Scientist: How can a nanobody grip a surface where greasy side chains sit among aspartates and exposed backbone? That is the problem this DUF6970 domain-containing protein from Bacteroidota poses.

The target is MKKVIVLIIFYTLLFSGCEKNNYDAPGCIKDKIREFTKTVICDSGASVSLYILNGKNVYVFSDGSCGADLGAAVYSEDCYSLGFLGGITGNTIIQGVKFYDKADFVKRIWKN

The starting nanobody is QVQLVESGGGLVQAGGSLRLSCAASGRTFKIYMMGWFRQAPGKEREFVAAIVSIFNGPYYADSVKGRFTISRDNAKNTVYLQMNSLKPEDTAVYYCAANLVQRVNGESYAEDYWGQGTQVTVSS

Predicted structure:
């Protein structure tokens, strides 16, 4: 009875861990997500989201707000940095346009 | 109490160079971001350059790309701004700024800190 319960709990934890590491994103973005989820500052409100800007996939890594607004890093699907939004920088522009006015939200890939 | 201490400002001729430094000191903290802002007379404070720890990237305002370089010495909690090819339009008070993270009663708080500013004057 106890041995079976312990095995089930251990087996469930292993599967849960694997599912969390299988993001719907390009390989280099998956790697960035895995590192980001380990380093977030705020206990909640951080996220990784997919947008389309000028017909291309872009990935927004938002740090959230816990006291101060921390802002968000924006990457291309090839993992080139496109810039940083908000926080103390106050920037709203990515690739020459107001990002949140011109980019279309597609989905949330991860959040805490 | 946390302090940001700037140095390296001064008077320089157009085309010249300056190097600014900013050290963060005080109680235990974790650095999320350190960077530089500037304010010319009659203008709003504007972003110049920053390093955001978890993204490791330097970020620059378009007006300084290719001329300014930000760098960090993590052992000293210090950032540097190397300013090359200076123009009269770069004349401003330059402020060091940081987002520092402290734990208070088991919760993490990110707070903004600002230095006192250092004058950079670029003459024709």
């Amino acid at each position: 009875m106890k041995k079976v319960i312990v095995l089930i709990i251990f087996y469930t934890l292993l599967f849960s861990g694997c599912e969390k590491n299988n993001y719907d994103a390009p390989g280099c973005i998956k790697d960035k997500i895995r590192e980001f989820t380990k380093t977030v500052i705020c206990d909640s409100g951080a996220s990784v989201s997919l947008y389309i800007l000028n017909g291309k996939n872009v990935y927004v890594f938002s740090d959230g707000s816990c006291g101060a607004d921390l802002g968000a890093a924006v990457y291309s699907e090839d993992c080139y940095s496109l810039g940083f939004l908000g926080g103390i920088t106050g920037n709203t522009i990515i690739q020459g346009v107001k990002f949140y006015d011109k980019a279309d939200f597609v989905k949330r890939i991860w959040k805490n | 109490q946390v302090q940001l201490v700037e140095s390296g400002g001064g008077l320089v001729q157009a085309g010249g160079s300056l190097r600014l430094s900013c050290a963060a000191s005080g109680r235990t903290f974790k650095i999320y971001m350190m960077g530089w802002f500037r304010q010319a007379p009659g203008k709003e404070r504007e972003f110049v350059a920053a390093i955001v720890s978890i993204f490791n990237g330097p970020y620059y305002a378009d007006s300084v790309k290719g001329r300014f370089t930000i760098s960090r010495d993590n052992a000293k909690n210090t950032v540097y701004l190397q300013m090359n090819s200076l123009k009269p339009e770069d004349t401003a008070v330059y402020y060091c700024a940081a987002n520092l993270v402290q734990r208070v009663n088991g919760e993490s708080y990110a707070e903004d800190y600002w230095g006192q500013g250092t004058q950079v004057t670029v003459s024709s």

Colleague: Structures and binding effects here are all model predictions, untested by any assay. Numbering runs sequentially along each chain rather than by an antibody scheme. Each mutant is compared with the template, the best design so far.

Scientist: In CDR1, Tyr32 packs against the target's Asp63 and Leu70, hydrogen-bonding to Asp63 and the Leu70 backbone. Does Y32R make a better or worse binder?

Colleague: A worse one, as predicted. Arginine keeps the backbone bond and forms a salt bridge with Asp63, but charge apparently cannot replace the ring's fit.

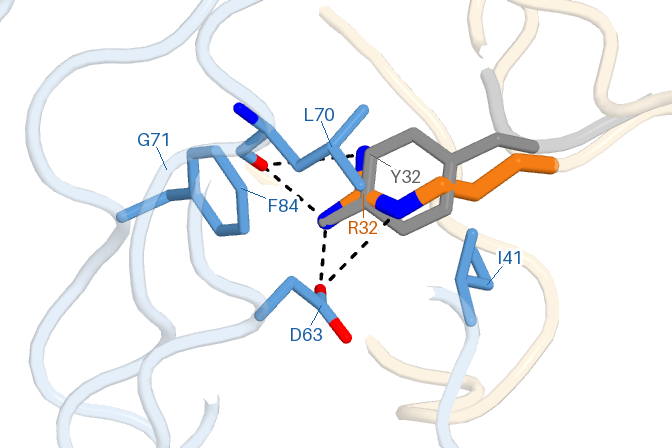
Y32R near target Ile41, Asp63 and Leu70, with the old side chain gray, the new one orange and target residues blue. These views use one predicted model apiece and draw its polar contacts as dashes; the text counts only contacts that most of the models share.

Scientist: Tyr59 in CDR2 rests on the target's Gly83 and Phe84. Is the Y59T version better than the template?

Colleague: No, it is predicted to be far poorer. Threonine only grazes Phe84, probably being too short to cover this strand.

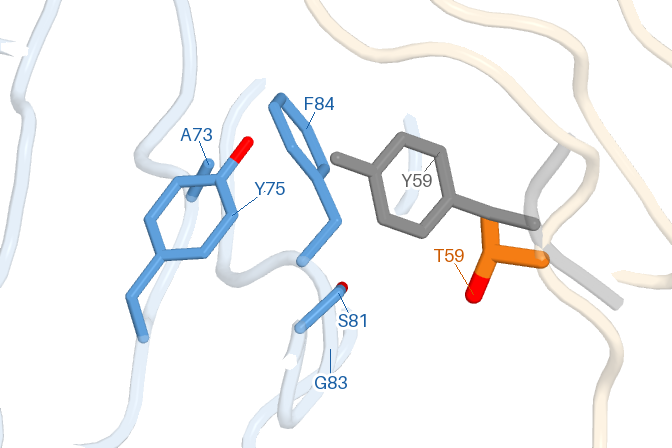
Y59T near target Gly83 and Phe84.

Scientist: Ala110 in CDR3 touches target Leu70 and pairs its backbone with Cys66 and Ala68. What impact does Y32R+A110M have?

Colleague: Strongly negative, the model suggests. Arg32 again pairs with Asp63, while Met110 lies against Cys66 and Gly67 without the backbone bonds. Losing those plausibly adds to the arginine's cost.

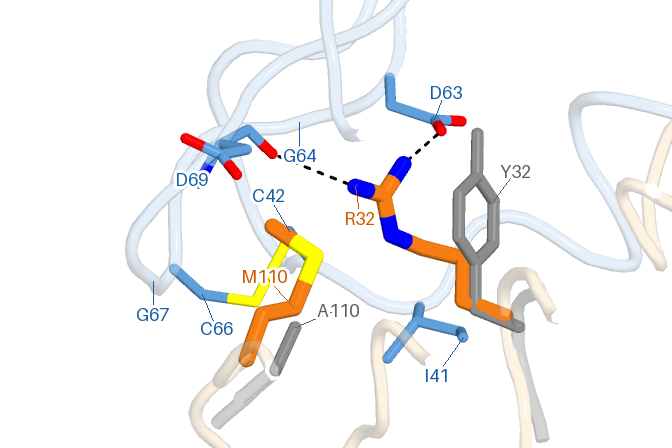
Y32R+A110M near target Asp63, Cys66, Gly67 and Asp69.

Scientist: True or false: with Y32H, a smaller ring against target Asp63 and Leu70, binding falls below the template's.

Colleague: True, it is expected to bind less well. Histidine keeps the Leu70 backbone bond but loses the bond to Asp63, which may need tyrosine's reach.

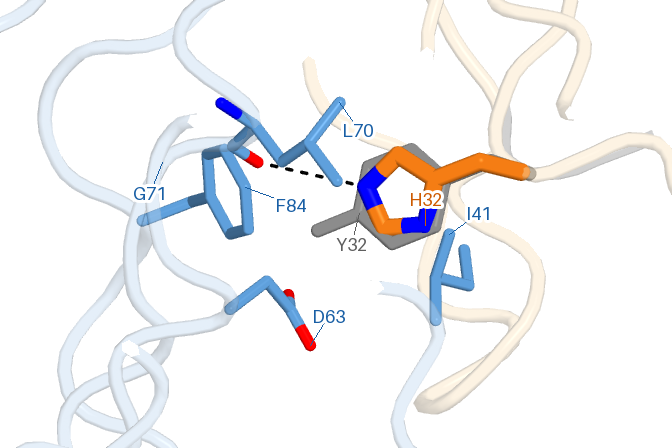
Y32H near target Ile41, Asp63 and Leu70.

Scientist: Asn99 in CDR3 just brushes the target's Leu70 and Ile88. Is N99K better or worse?

Colleague: Worse, by prediction. Lysine packs on both and bonds to the Asp69 backbone, but the nanobody's Ala110 loses its bond to Ala68. A charge may sit poorly between these greasy residues.

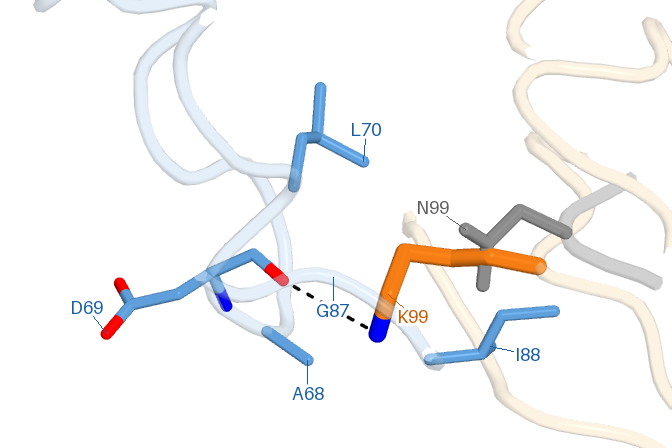
N99K near target Asp69, Leu70 and Ile88.

Scientist: Phe55 in CDR2 nestles among target Phe36, Phe61, Asp63, Ala73, Tyr75 and Phe84. Does F55V beat the template?

Colleague: No, modelled binding is poorer. Valine scarcely reaches Ala73 and Tyr75, presumably leaving this aromatic patch unfilled.

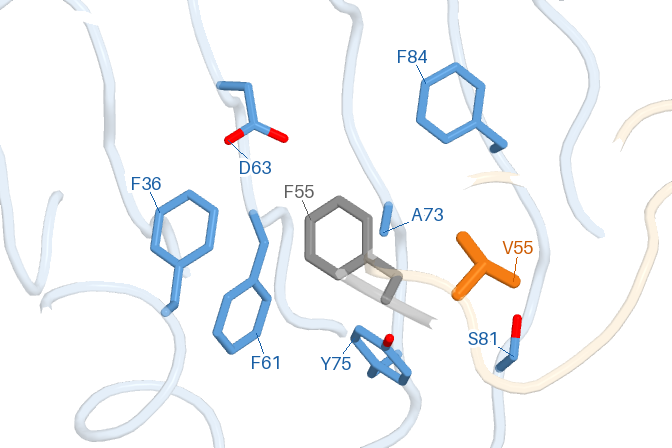
F55V near target Phe36, Phe61, Ala73 and Tyr75.

Scientist: Ser108 in CDR3 lightly touches target Ile41 and Cys66. How would you describe the impact of Y32R+S108R?

Colleague: Negative, most likely. Arg108 gains a salt bridge with target Asp43, while Arg32 pairs with Asp63 but leaves Leu70. Y32R already fares worse alone, so S108R's own effect is uncertain.

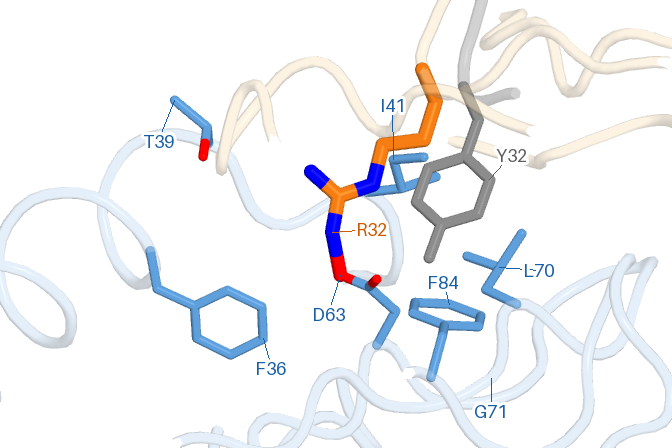
Y32R near target Ile41, Asp63 and Leu70.

Scientist: True or false: Y32F, removing just the hydroxyl from the ring on target Asp63 and Leu70, weakens binding.

Colleague: True, according to the model. The ring still packs there, but both hydrogen bonds vanish, suggesting that the hydroxyl matters.

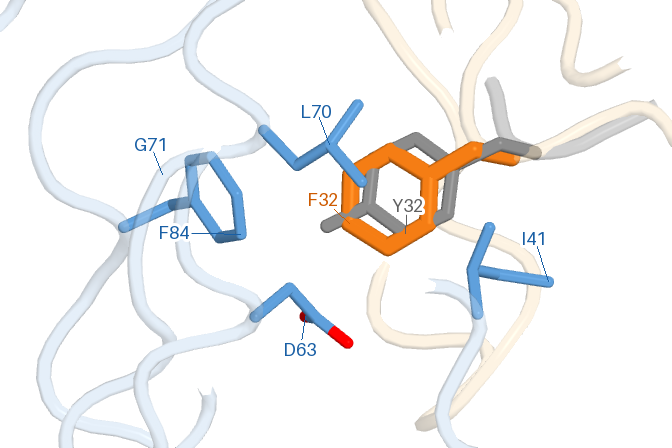
Y32F near target Asp63 and Leu70.

Scientist: Gly57 in CDR2 has no lasting contact, and Val101 in CDR3 touches target Ile41. Is G57D+V101A better or worse?

Colleague: Better in the prediction, so it becomes the template. Asp57 hydrogen-bonds to target Tyr75, and Ala101 still touches Ile41. The nanobody's Phe55 shifts toward the helix residues Lys32 and Glu35. The new bond may help, but neither substitution is tested alone.

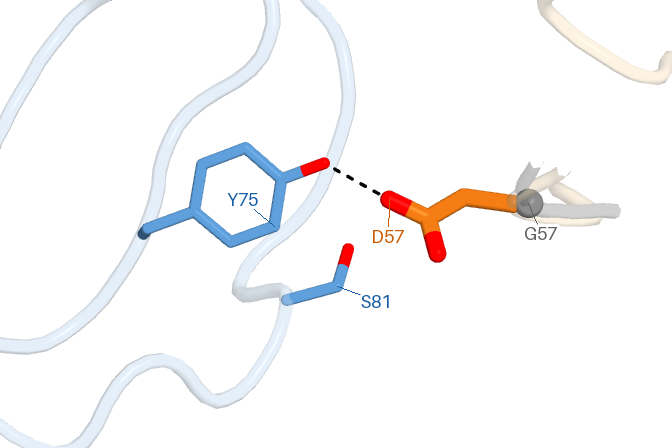
G57D near target Tyr75 and Ser81.

Scientist: Phe55 now meets target Lys32, Glu35, Phe61 and Tyr75. Is the F55L version an improvement?

Colleague: No, its predicted binding is far poorer. Leucine retains only Tyr75. As with valine, hydrophobicity seems insufficient without the broad ring.

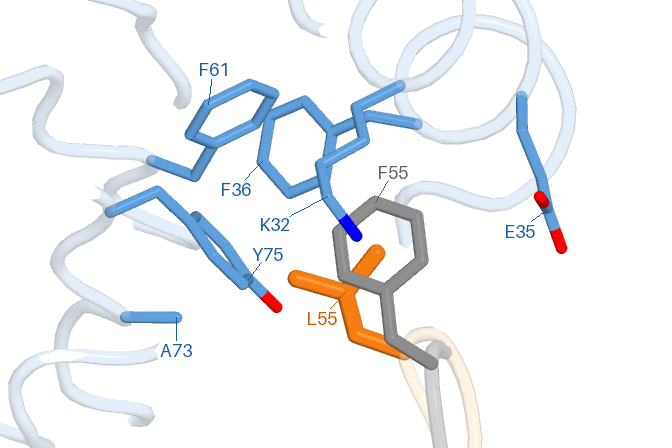
F55L near target Lys32, Glu35, Phe61 and Tyr75.

Scientist: Tyr59 covers target Gly83 and Phe84, while Tyr109 in CDR3 touches Gly67. What is the impact of Y59L+Y109W?

Colleague: Negligible, most likely, so the template stays. Leu59 makes only glancing contact, while Trp109 spreads over Cys66 and Gly67. A gain could be masking a loss.

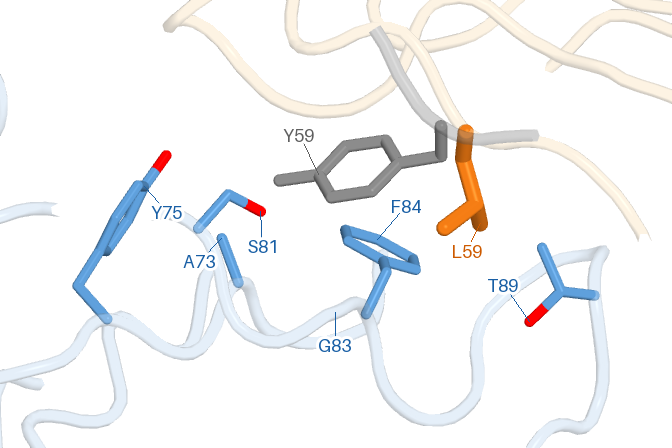
Y59L near target Gly83, Phe84 and Thr89.

Scientist: Ala98, at the base of CDR3, makes no stable target contact. True or false: A98P weakens binding.

Colleague: True, and by a wide predicted margin. Proline hardly touches target Ile88, the nanobody shifts, and its Arg103 loses a salt bridge with target Asp43. Proline's rigid backbone probably distorts the loop.

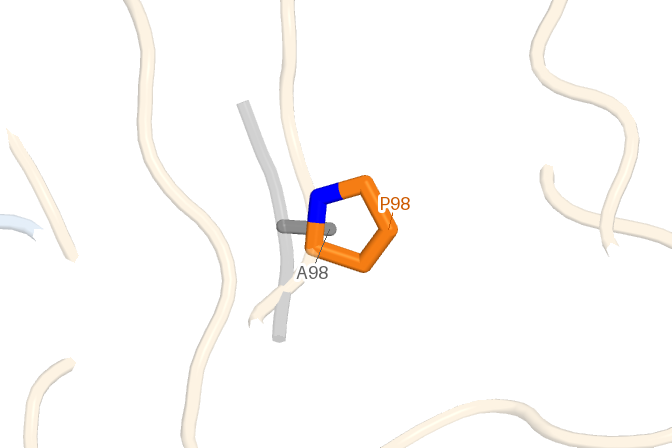
A98P, with no target residue close enough to draw.

Scientist: Lys30 in CDR1 bonds to the target's Thr39 backbone and packs on Ile41. Is K30H better or worse?

Colleague: Neither; predicted binding stays comparable. Histidine keeps Ile41 but drops the hydrogen bond, which therefore looks dispensable.

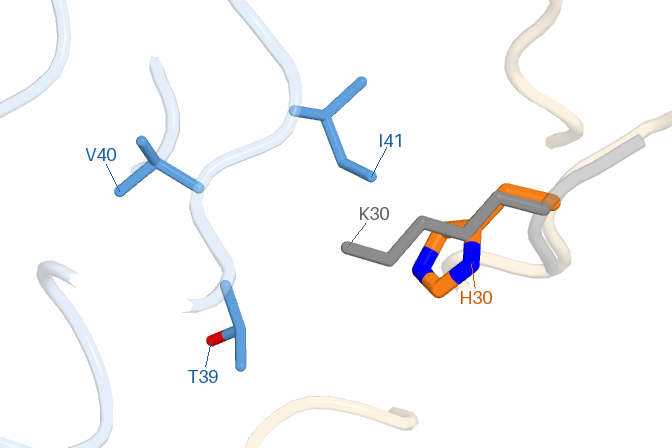
K30H near target Thr39 and Ile41.

Scientist: Does K30E, reversing that lysine's charge beside target Thr39 and Ile41, improve on the template?

Colleague: No, the model puts them on par. Glutamate only skims Ile41, so this position appears tolerant. Lysine stays.

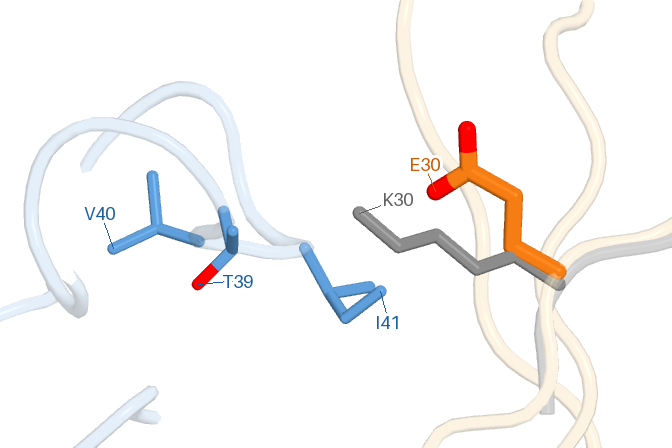
K30E near target Thr39 and Ile41.

Scientist: What about the impact of Y59S+Y109K, replacing the rings on target Gly83, Phe84 and Gly67?

Colleague: Negative, the model indicates. Ser59 loses its hold and Lys109 merely brushes Cys66. Lost packing is the likely cause, though the blame cannot be divided.

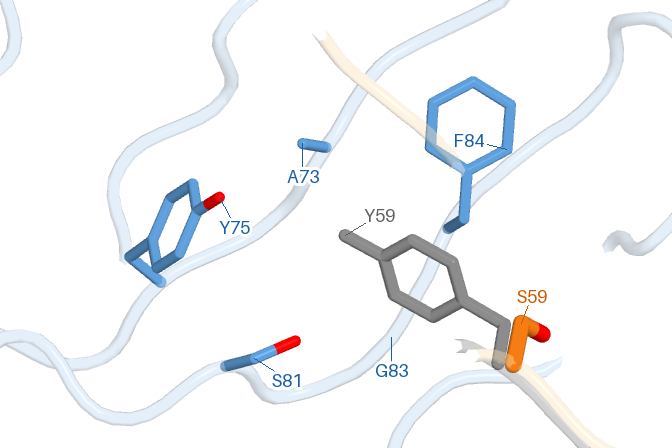
Y59S near target Gly83 and Phe84.

Scientist: Ile54 in CDR2 leans on the target's helix at Glu35, Phe36 and Thr39. True or false: I54T weakens binding.

Colleague: False; it is predicted to bind better and becomes the template. Threonine keeps only Phe36, while framework Trp114 regains target Ile88. These contacts do not clearly explain the gain.

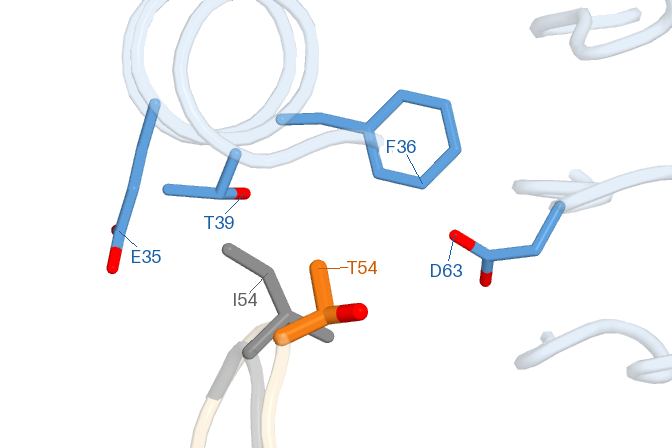
I54T near target Glu35, Phe36, Thr39 and Asp63.

Scientist: Asn99 now packs on target Leu70. Does N99I make a better or worse binder?

Colleague: A better one, as modelled, and it is carried forward. Isoleucine spans Leu70 and Ile88, probably suiting them because, unlike lysine, it is wholly nonpolar. The nanobody's Thr54 also gains a hydrogen bond to target Asp63.

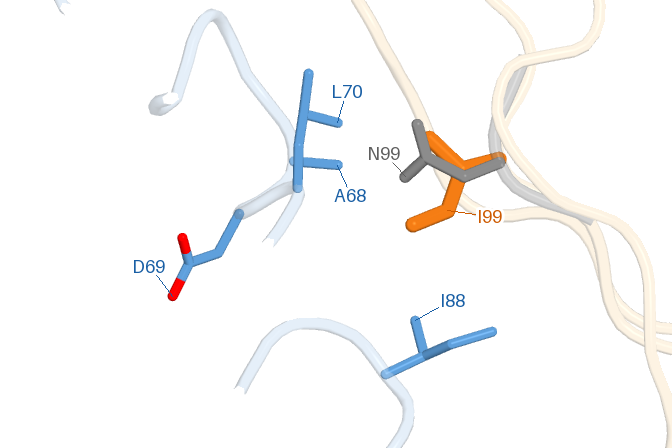
N99I near target Leu70 and Ile88.

Scientist: Which design is best overall?

Colleague: The one carrying I54T+G57D+V101A+N99I, predicted to bind far better than the start, with a confidently modelled interface.

Its sequence is QVQLVESGGGLVQAGGSLRLSCAASGRTFKIYMMGWFRQAPGKEREFVAAIVSTFNDPYYADSVKGRFTISRDNAKNTVYLQMNSLKPEDTAVYYCAAILAQRVNGESYAEDYWGQGTQVTVSS

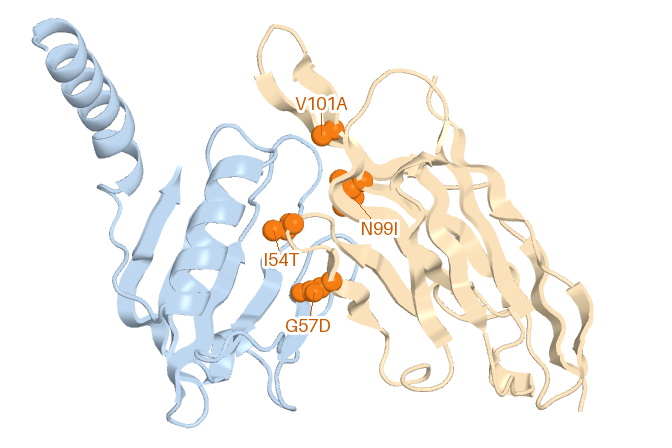
The final complex, target pale blue and nanobody pale orange, with side chains that differ from the start as orange spheres.

Scientist: So what does this target want from a binder?

Colleague: The predictions favor aromatic packing supported by well-placed hydrogen bonds. Keep Tyr32 for target Asp63 and Leu70, Phe55 for the aromatic patch around Phe61 and Tyr75, and Tyr59 over Gly83 and Phe84. They also favor nonpolar Ile99 between target Leu70 and Ile88, small polar Thr54 near Asp63, and Asp57 facing Tyr75, introduced together with Ala101. Preserve Ala110's backbone pairing with target Cys66 and Ala68. Position 30 looks forgiving.

They disfavor aliphatic replacements at 55, small polar residues at 59, proline at 98 and lysine at 99. Nor is a salt bridge from position 32 expected to repay the loss of its tyrosine.